Q: The target is a thioesterase from Halobacteriovorax: MDRVKFKIQGRTFFSWSLELHVEHMNYGNHLANDKVLTLCHEARVRWLRENNHTELDIDGKALIQADAMIMYKSQGYVGDSIQIDLSLGEFNSKSFSLYYSISNTESGAEIARVKTALLFFDYQTQSITSASSSFLDYLKEIKEREL

The starting minibinder is: DDGFPLRAFEKDGRWRIRNPETGLRAAYPLDATVTVTDGDAFRTIVVNDPAKKYPHVFVAPRKLN

This is the structural model for those sequences.
Amino acid sequence: MDRVKFKIQGRTFFSWSLELHVEHMNYGNHLANDKVLTLCHEARVRWLRENNHTELDIDGKALIQADAMIMYKSQGYVGDSIQIDLSLGEFNSKSFSLYYSISNTESGAEIARVKTALLFFDYQTQSITSASSSFLDYLKEIKEREL
Amino acid sequence: DDGFPLRAFEKDGRWRIRNPETGLRAAYPLDATVTVTDGDAFRTIVVNDPAKKYPHVFVAPRKLN
Repeated sequence: MDRVKFKIQGRTFFSWSLELHVEHMNYGNHLANDKVLTLCHEARVRWLRENNHTELDIDGKALIQADAMIMYKSQGYVGDSIQIDLSLGEFNSKSFSLYYSISNTESGAEIARVKTALLFFDYQTQSITSASSSFLDYLKEIKEREL
Repeated sequence: DDGFPLRAFEKDGRWRIRNPETGLRAAYPLDATVTVTDGDAFRTIVVNDPAKKYPHVFVAPRKLN
């Protein structure tokens, strides 16, 4: 924990692939920091949608991102075919972490590792809340399947 | 107190990156460059550790309520 390296703890349970475009680049013609988080956000939304959820509605509860950490490993460029692999980190009734591995599918090079801390949120009360028992059971199934 | 839970500070000869709301913790040698940038809604902390080729980046919003 006091060291800057973190290991992705689980096996991949969801993947999303895309080609990098000009809009993903910064002025230096490299993948921008805010675009890394946007791509991870898109992957998370796609995962939730595949399970009939949205970030505004997981059995009546929303998700908010409490923080993120990006560890860059290499650069991404226009035209690169990339894949974002999701794995489940620690979780409890109010929160879970997702890890993201972003890699070039042709070279196999890892571009970045990302961790997001996510909280269940109730917009009506403007407060942190608990996930449904059904969604918590689903997260437990993901963790068991990864073993 | 500036309303951001994500913080960078020096302690025990190391840079410390902490977020008490999430339990996020990281440490870097003092020769790392730590840059804190506050936007309207988010704090970004960029750490350039001379032993690493690429930076580490931390992002978090202001405290809830």

Where do they meet?

A: Binder residues 55 to 60 run alongside a target strand, making backbone hydrogen bonds to its Ala68, Ile70 and Tyr72, with binder loops touching nearby. All structures and binding changes here are computed predictions, not measurements.

Q: Binder Ala27 grazes target residues 2 to 4, and binder Tyr28 rests on target Val4. How would phenylalanine in place of Ala27, with alanine in place of Tyr28, affect binding?

A: Very negatively, most likely. Phe27 only skims the target, Ala28 loses steady contact, and binder Pro55 loses its hydrogen bond to target Tyr72. Removing the tyrosine may cost support, but neither substitution is isolated.

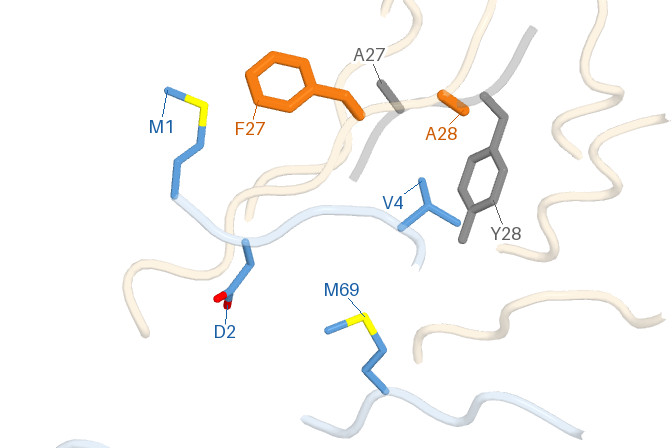
Phenylalanine for Ala27 and alanine for Tyr28 near target Asp2 and Val4, with old side chains gray, new ones orange and target residues blue. Here and below, any dashes link polar atoms that lie close in one sampled model; the description keeps to bonds found in a majority of the models.

Q: Binder Arg14 sits near the similarly charged target Arg3, and binder Pro61 brushes target Gln65 and Ala66. Would I regret ordering aspartate in place of Arg14 and arginine in place of Pro61?

A: No, predicted binding improves, making this the running best. Arg61 hydrogen-bonds to target Gln65's backbone and pairs backbones with target Ala66. Proline lacks a backbone NH, so replacing it may extend strand pairing; less repulsion at 14 could also help.

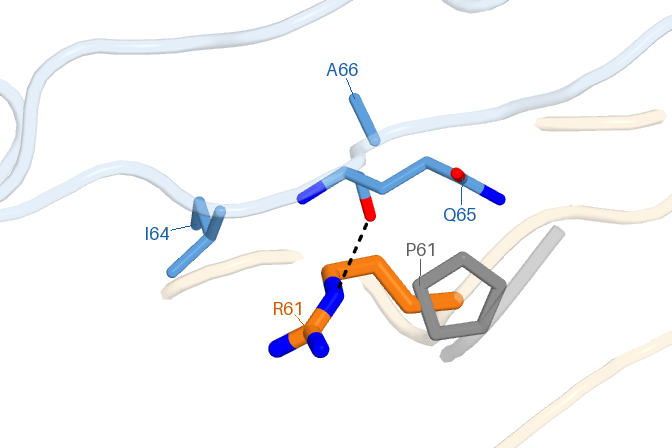
Arginine for Pro61 beside target Ile64, Gln65 and Ala66.

Q: Binder His56 lies against target Met71. If the running best acquires serine in place of His56, which way does binding move?

A: Downward, most likely. Serine hardly reaches target Ile70 and Met71, and binder Val59 leaves target Leu37. Serine is probably too short to cover the methionine.

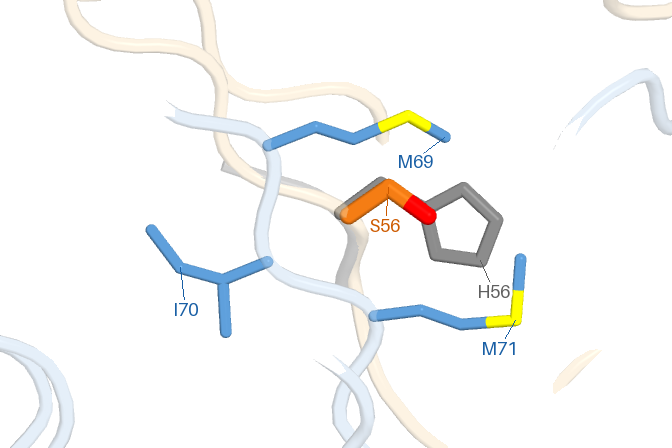
Serine for His56 near target Ile70 and Met71.

Q: Binder Pro29 grazes target Arg3, while binder Tyr54 covers target Tyr72 through Gln75. With leucine in place of Pro29 and valine in place of Tyr54, is binding weaker or stronger?

A: Much weaker, by prediction. No reliable binding arrangement emerges, so new contacts are unknown. Losing the broad aromatic ring is one plausible cause.

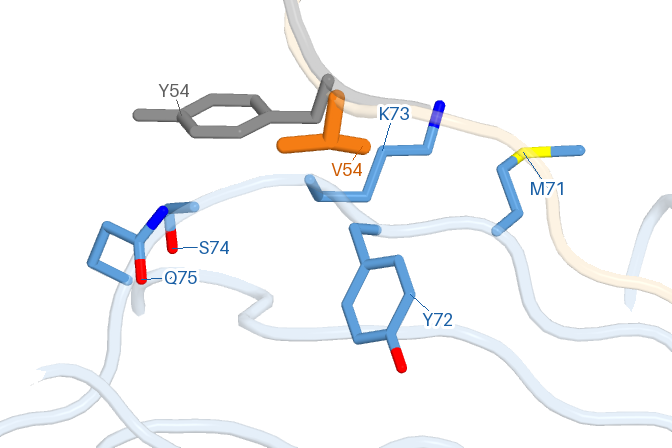
Valine for Tyr54, overlaid on the earlier pose, near target Tyr72 through Gln75.

Q: I'm thinking about leucine in place of that same Tyr54, and leucine in place of Arg25, which has no lasting target contact. Worth it?

A: Probably not; predicted binding falls steeply, and the binder's placement becomes uncertain. Both rounds replacing Tyr54 suggest that aliphatic side chains cannot stand in for it, though each includes a second substitution.

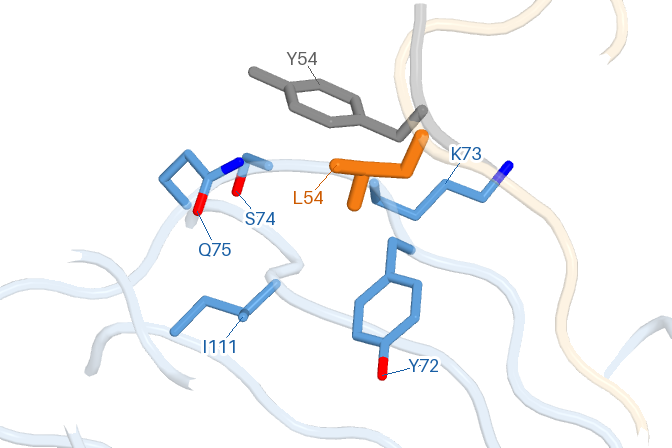
Leucine for Tyr54, overlaid on the earlier pose, near target Tyr72 through Gln75.

Q: Binder Leu64 nestles against target Ile64 and Ile128. Would valine in place of Leu64, with proline in place of Arg25, loosen the grip?

A: Yes, the predicted grip loosens greatly, leaving no trustworthy arrangement. Valine may fall short of the hydrophobic patch, or proline may disrupt the binder strand holding position 25.

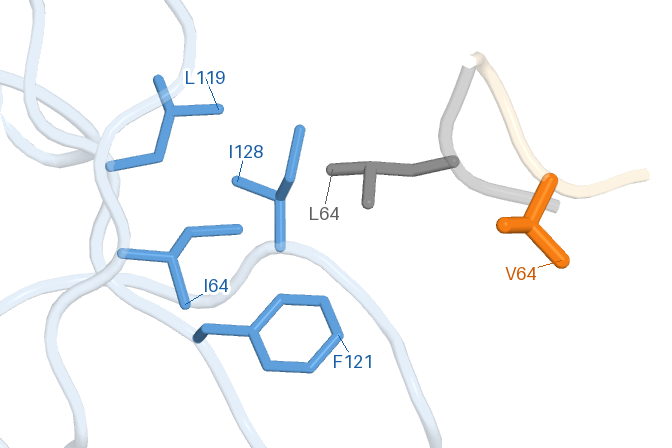
Valine for Leu64, overlaid on the earlier pose, near target Ile64, Phe121 and Ile128.

Q: Binder Ala26 has no regular target partner, and binder Phe58 leans on target Met69. What is the impact of lysine in place of Ala26 and methionine in place of Phe58?

A: Negative, most likely. Both new residues touch target Met69, and Lys26 hydrogen-bonds to target Val4's backbone. However, binder Leu24 and Val59 lose contact with target Asp67 and Leu37 respectively, which may outweigh the gains.

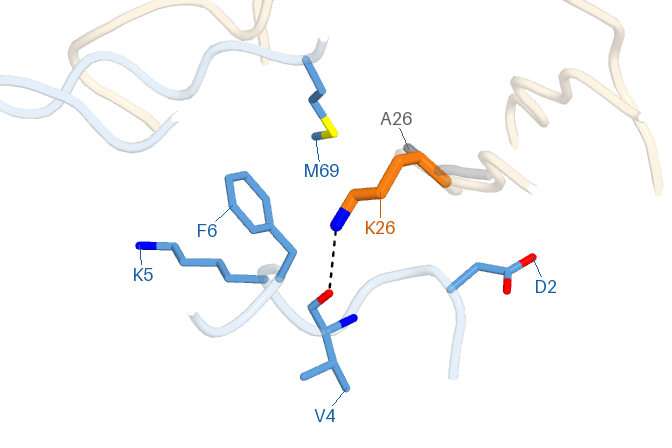
Lysine for Ala26 near target Val4 and Met69.

Q: Binder Lys52 is close to the positive target Arg3, and binder His56 still touches target Met71. Would I regret glutamate in place of Lys52 and aspartate in place of His56?

A: No, binding is expected to improve, and both carry forward. Glu52 forms a salt bridge with target Arg3; Asp56 bridges target Arg3 and Lys5 while keeping the Met71 contact that serine largely loses. Acidic residues appear to suit this basic stretch.

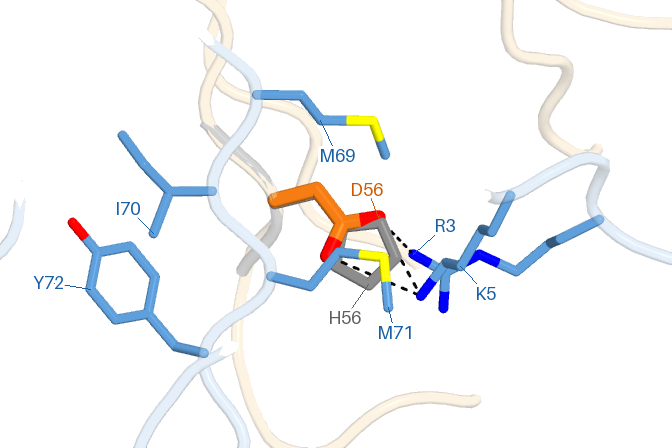
Aspartate for His56 near target Arg3, Lys5 and Met71.

Q: Binder Pro29 now rests on target Arg3, and binder Pro55 shares a backbone hydrogen bond with target Tyr72. Suppose we put tryptophan in place of Pro29 and aspartate in place of Pro55: where does binding go?

A: Sharply downward, most likely, with no dependable placement. Either proline may be holding its loop in a shape that fits the target.

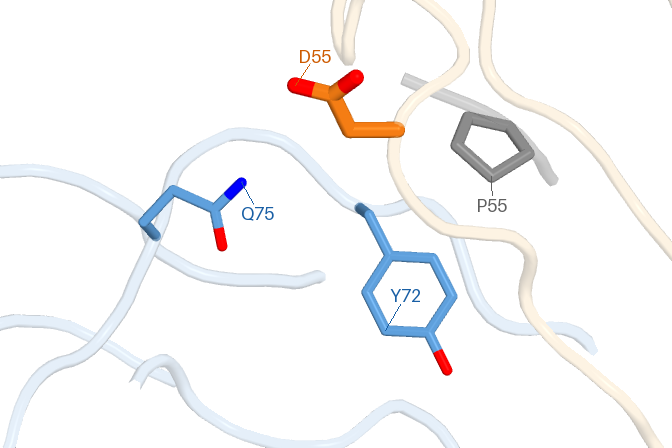
Aspartate for Pro55, overlaid on the earlier pose, near target Tyr72 and Gln75.

Q: Binder Val59 touches target Leu37 and pairs backbones with target Ala68. Does isoleucine in place of Val59 make binding weaker or stronger?

A: Probably neither, so valine stays. The backbone bond persists while the Leu37 contact goes, suggesting that strand pairing matters more here, and both branched residues suit strands.

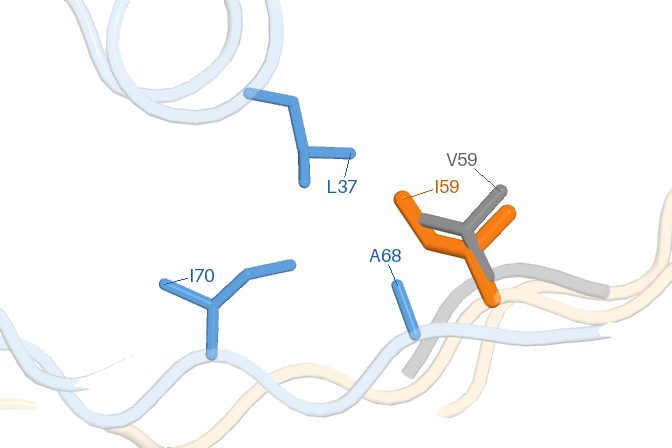
Isoleucine for Val59 near target Leu37 and Ala68.

Q: Binder Glu52 bridges to target Arg3, and binder Arg61 meets target Ile64 and Ala66. Is it worth restoring lysine in place of Glu52 and proline in place of Arg61?

A: Probably not; a large drop is predicted. The salt bridge from 52 and the backbone bond from 61 vanish, as does binder Asp56's bridge to target Lys5. That fits the strand-pairing idea without separating it from charge.

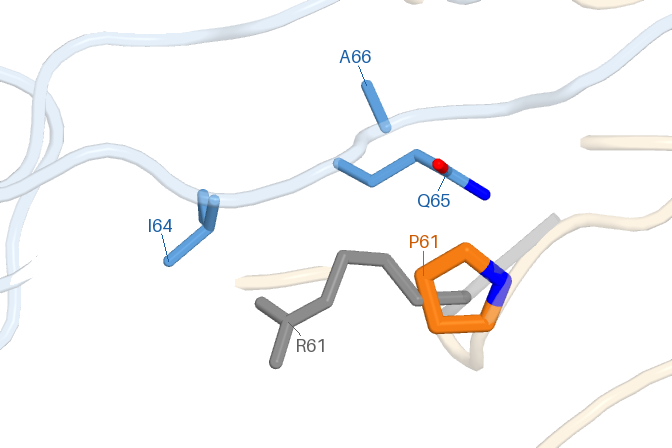
Proline for Arg61 beside target Ile64, Gln65 and Ala66.

Q: Binder Ala26 now brushes target Val4 and Met69. With tryptophan in place of Ala26, would the binder lose grip?

A: No, its predicted grip stays about the same, and alanine remains. Tryptophan spreads over target Lys5, Phe6, Met69 and Met71, but binder Leu24 and Ala27 lose packing, perhaps cancelling the benefit.

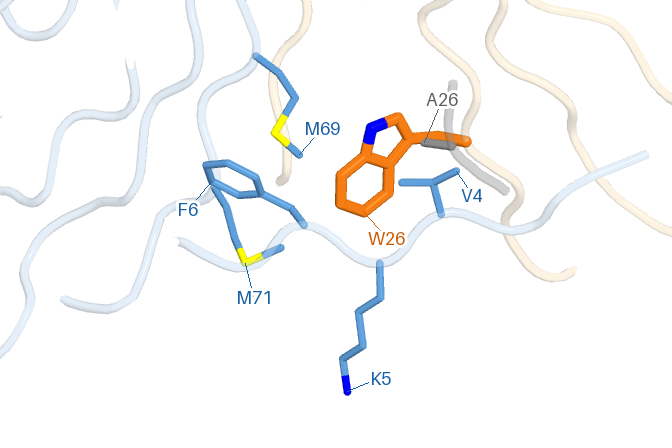
Tryptophan for Ala26 near target Lys5, Phe6, Met69 and Met71.

Q: Binder Asp14 sits against target Met1. How would you describe the impact of leucine in place of Asp14?

A: Positive, most likely, and this becomes the running best. Leu14 merely grazes target Asp2, and binder Glu52 loses its salt bridge, so the contacts don't explain the gain.

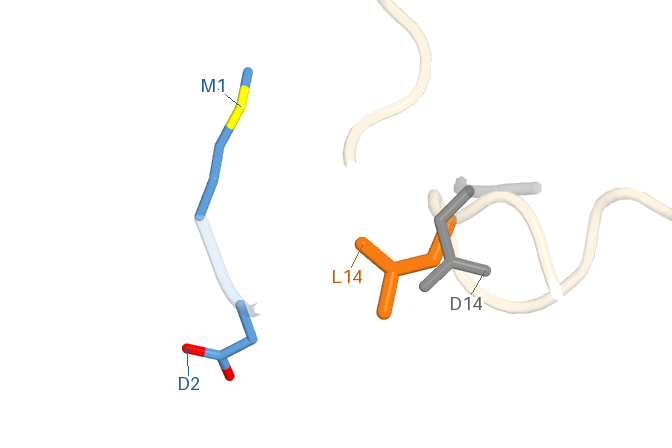
Leucine for Asp14 near target Met1 and Asp2.

Q: Binder Ala27 touches target Val4 and hydrogen-bonds to its backbone. Is methionine in place of Ala27 something I'd regret?

A: Not really; predicted binding is essentially unchanged, so alanine stays. Methionine keeps both interactions, and its extra length seems to add nothing.

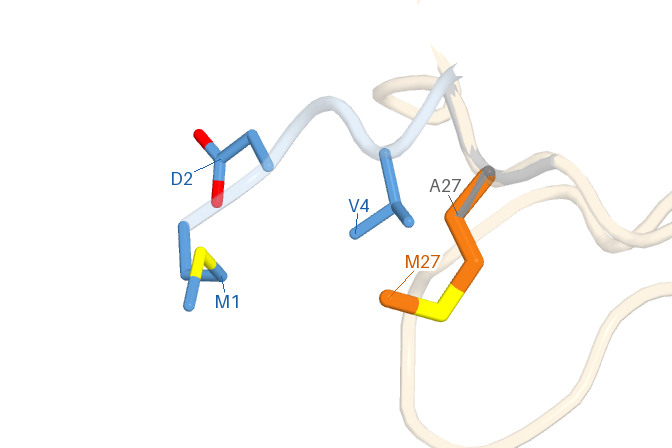
Methionine for Ala27 near target Asp2 and Val4.

Q: Binder Tyr28 now rests on target Lys5; binder Val57 pairs backbones with target Ile70 and touches it and Tyr72. Given leucine in place of Tyr28 and arginine in place of Val57, which way does binding move?

A: Far downward, most likely. The binder shifts, Leu28 makes no lasting contact, and Arg57 retains only target Tyr72. A long, charged side chain probably fits this hydrophobic spot poorly, although losing Tyr28 may also matter.

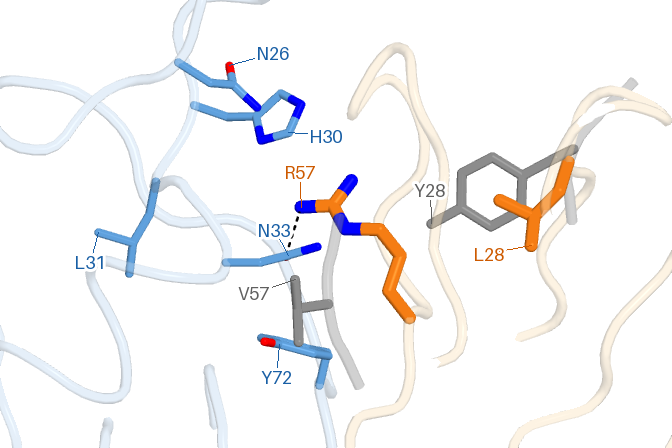
Arginine for Val57 and leucine for Tyr28, with the old binder overlaid on the new pose, near target Asn33 and Tyr72.

Q: Binder Lys11 and Asn48 have no consistent target contacts. With glutamate in place of Lys11 and threonine in place of Asn48, is binding weaker or stronger?

A: Probably about equal, and neither is kept. The new residues don't engage the target either, which likely explains it.

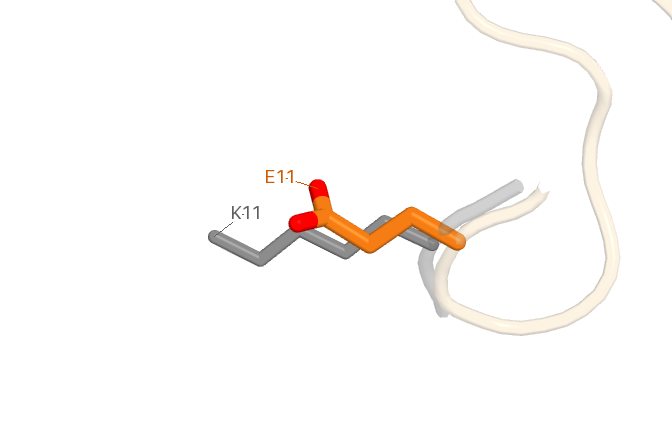
Glutamate for Lys11, with no target residue close enough to draw.

Q: Binder Arg25 now skims target Val4, and binder Val57 still meets target Ile70 and Tyr72. Is tryptophan in place of each worth trying?

A: Probably not; computed binding falls sharply, and the binder cannot be placed reliably. A bulky ring at 57 might obstruct strand pairing, but Trp25 could share the blame.

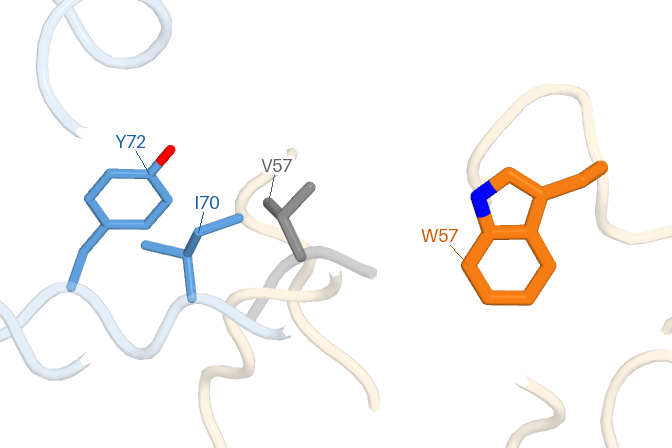
Tryptophan for Val57, overlaid on the earlier pose, near target Ile70 and Tyr72.

Q: Which design is best overall?

A: The one carrying Leu14, Glu52, Asp56 and Arg61, predicted to bind far better than the start, with a confidently modelled interface: DDGFPLRAFEKDGLWRIRNPETGLRAAYPLDATVTVTDGDAFRTIVVNDPAEKYPDVFVARRKLN

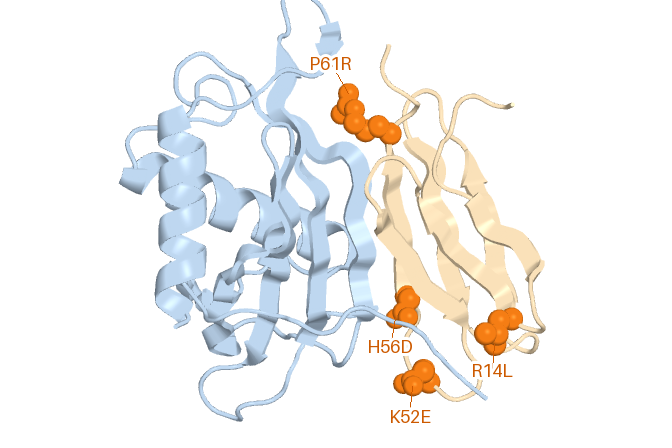
The final complex, with the target pale blue, the binder pale orange and side chains differing from the start as orange spheres.

Q: What does this target want from a binder?

A: The predictions favor extended backbone pairing, joining binder Pro55, Val57, Val59 and Arg61 to target Tyr72, Ile70, Ala68 and Ala66 respectively. That suggests compact, branched hydrophobic residues at 57 and 59, and a backbone NH at 61.

Around that strand, they favor keeping tyrosine at 54 over target Tyr72 through Gln75, tyrosine at 28 by target Lys5, phenylalanine at 58 on target Met69, and leucine at 64 against target Ile64, Phe121 and Ile128. Binder Asn19 and Thr22 supply hydrogen bonds to target Asp67. Acidic groups suit target Arg3 and Lys5, which end up paired with binder Asp49 and Asp56, yet binder position 14 prefers leucine to aspartate.

They disfavor serine at 56 and, less certainly because the substitutions come in pairs, large side chains at 57, proline at 25 or 61, and replacing the prolines at 29 and 55. Extra bulk at 26 or 27 brings no predicted gain.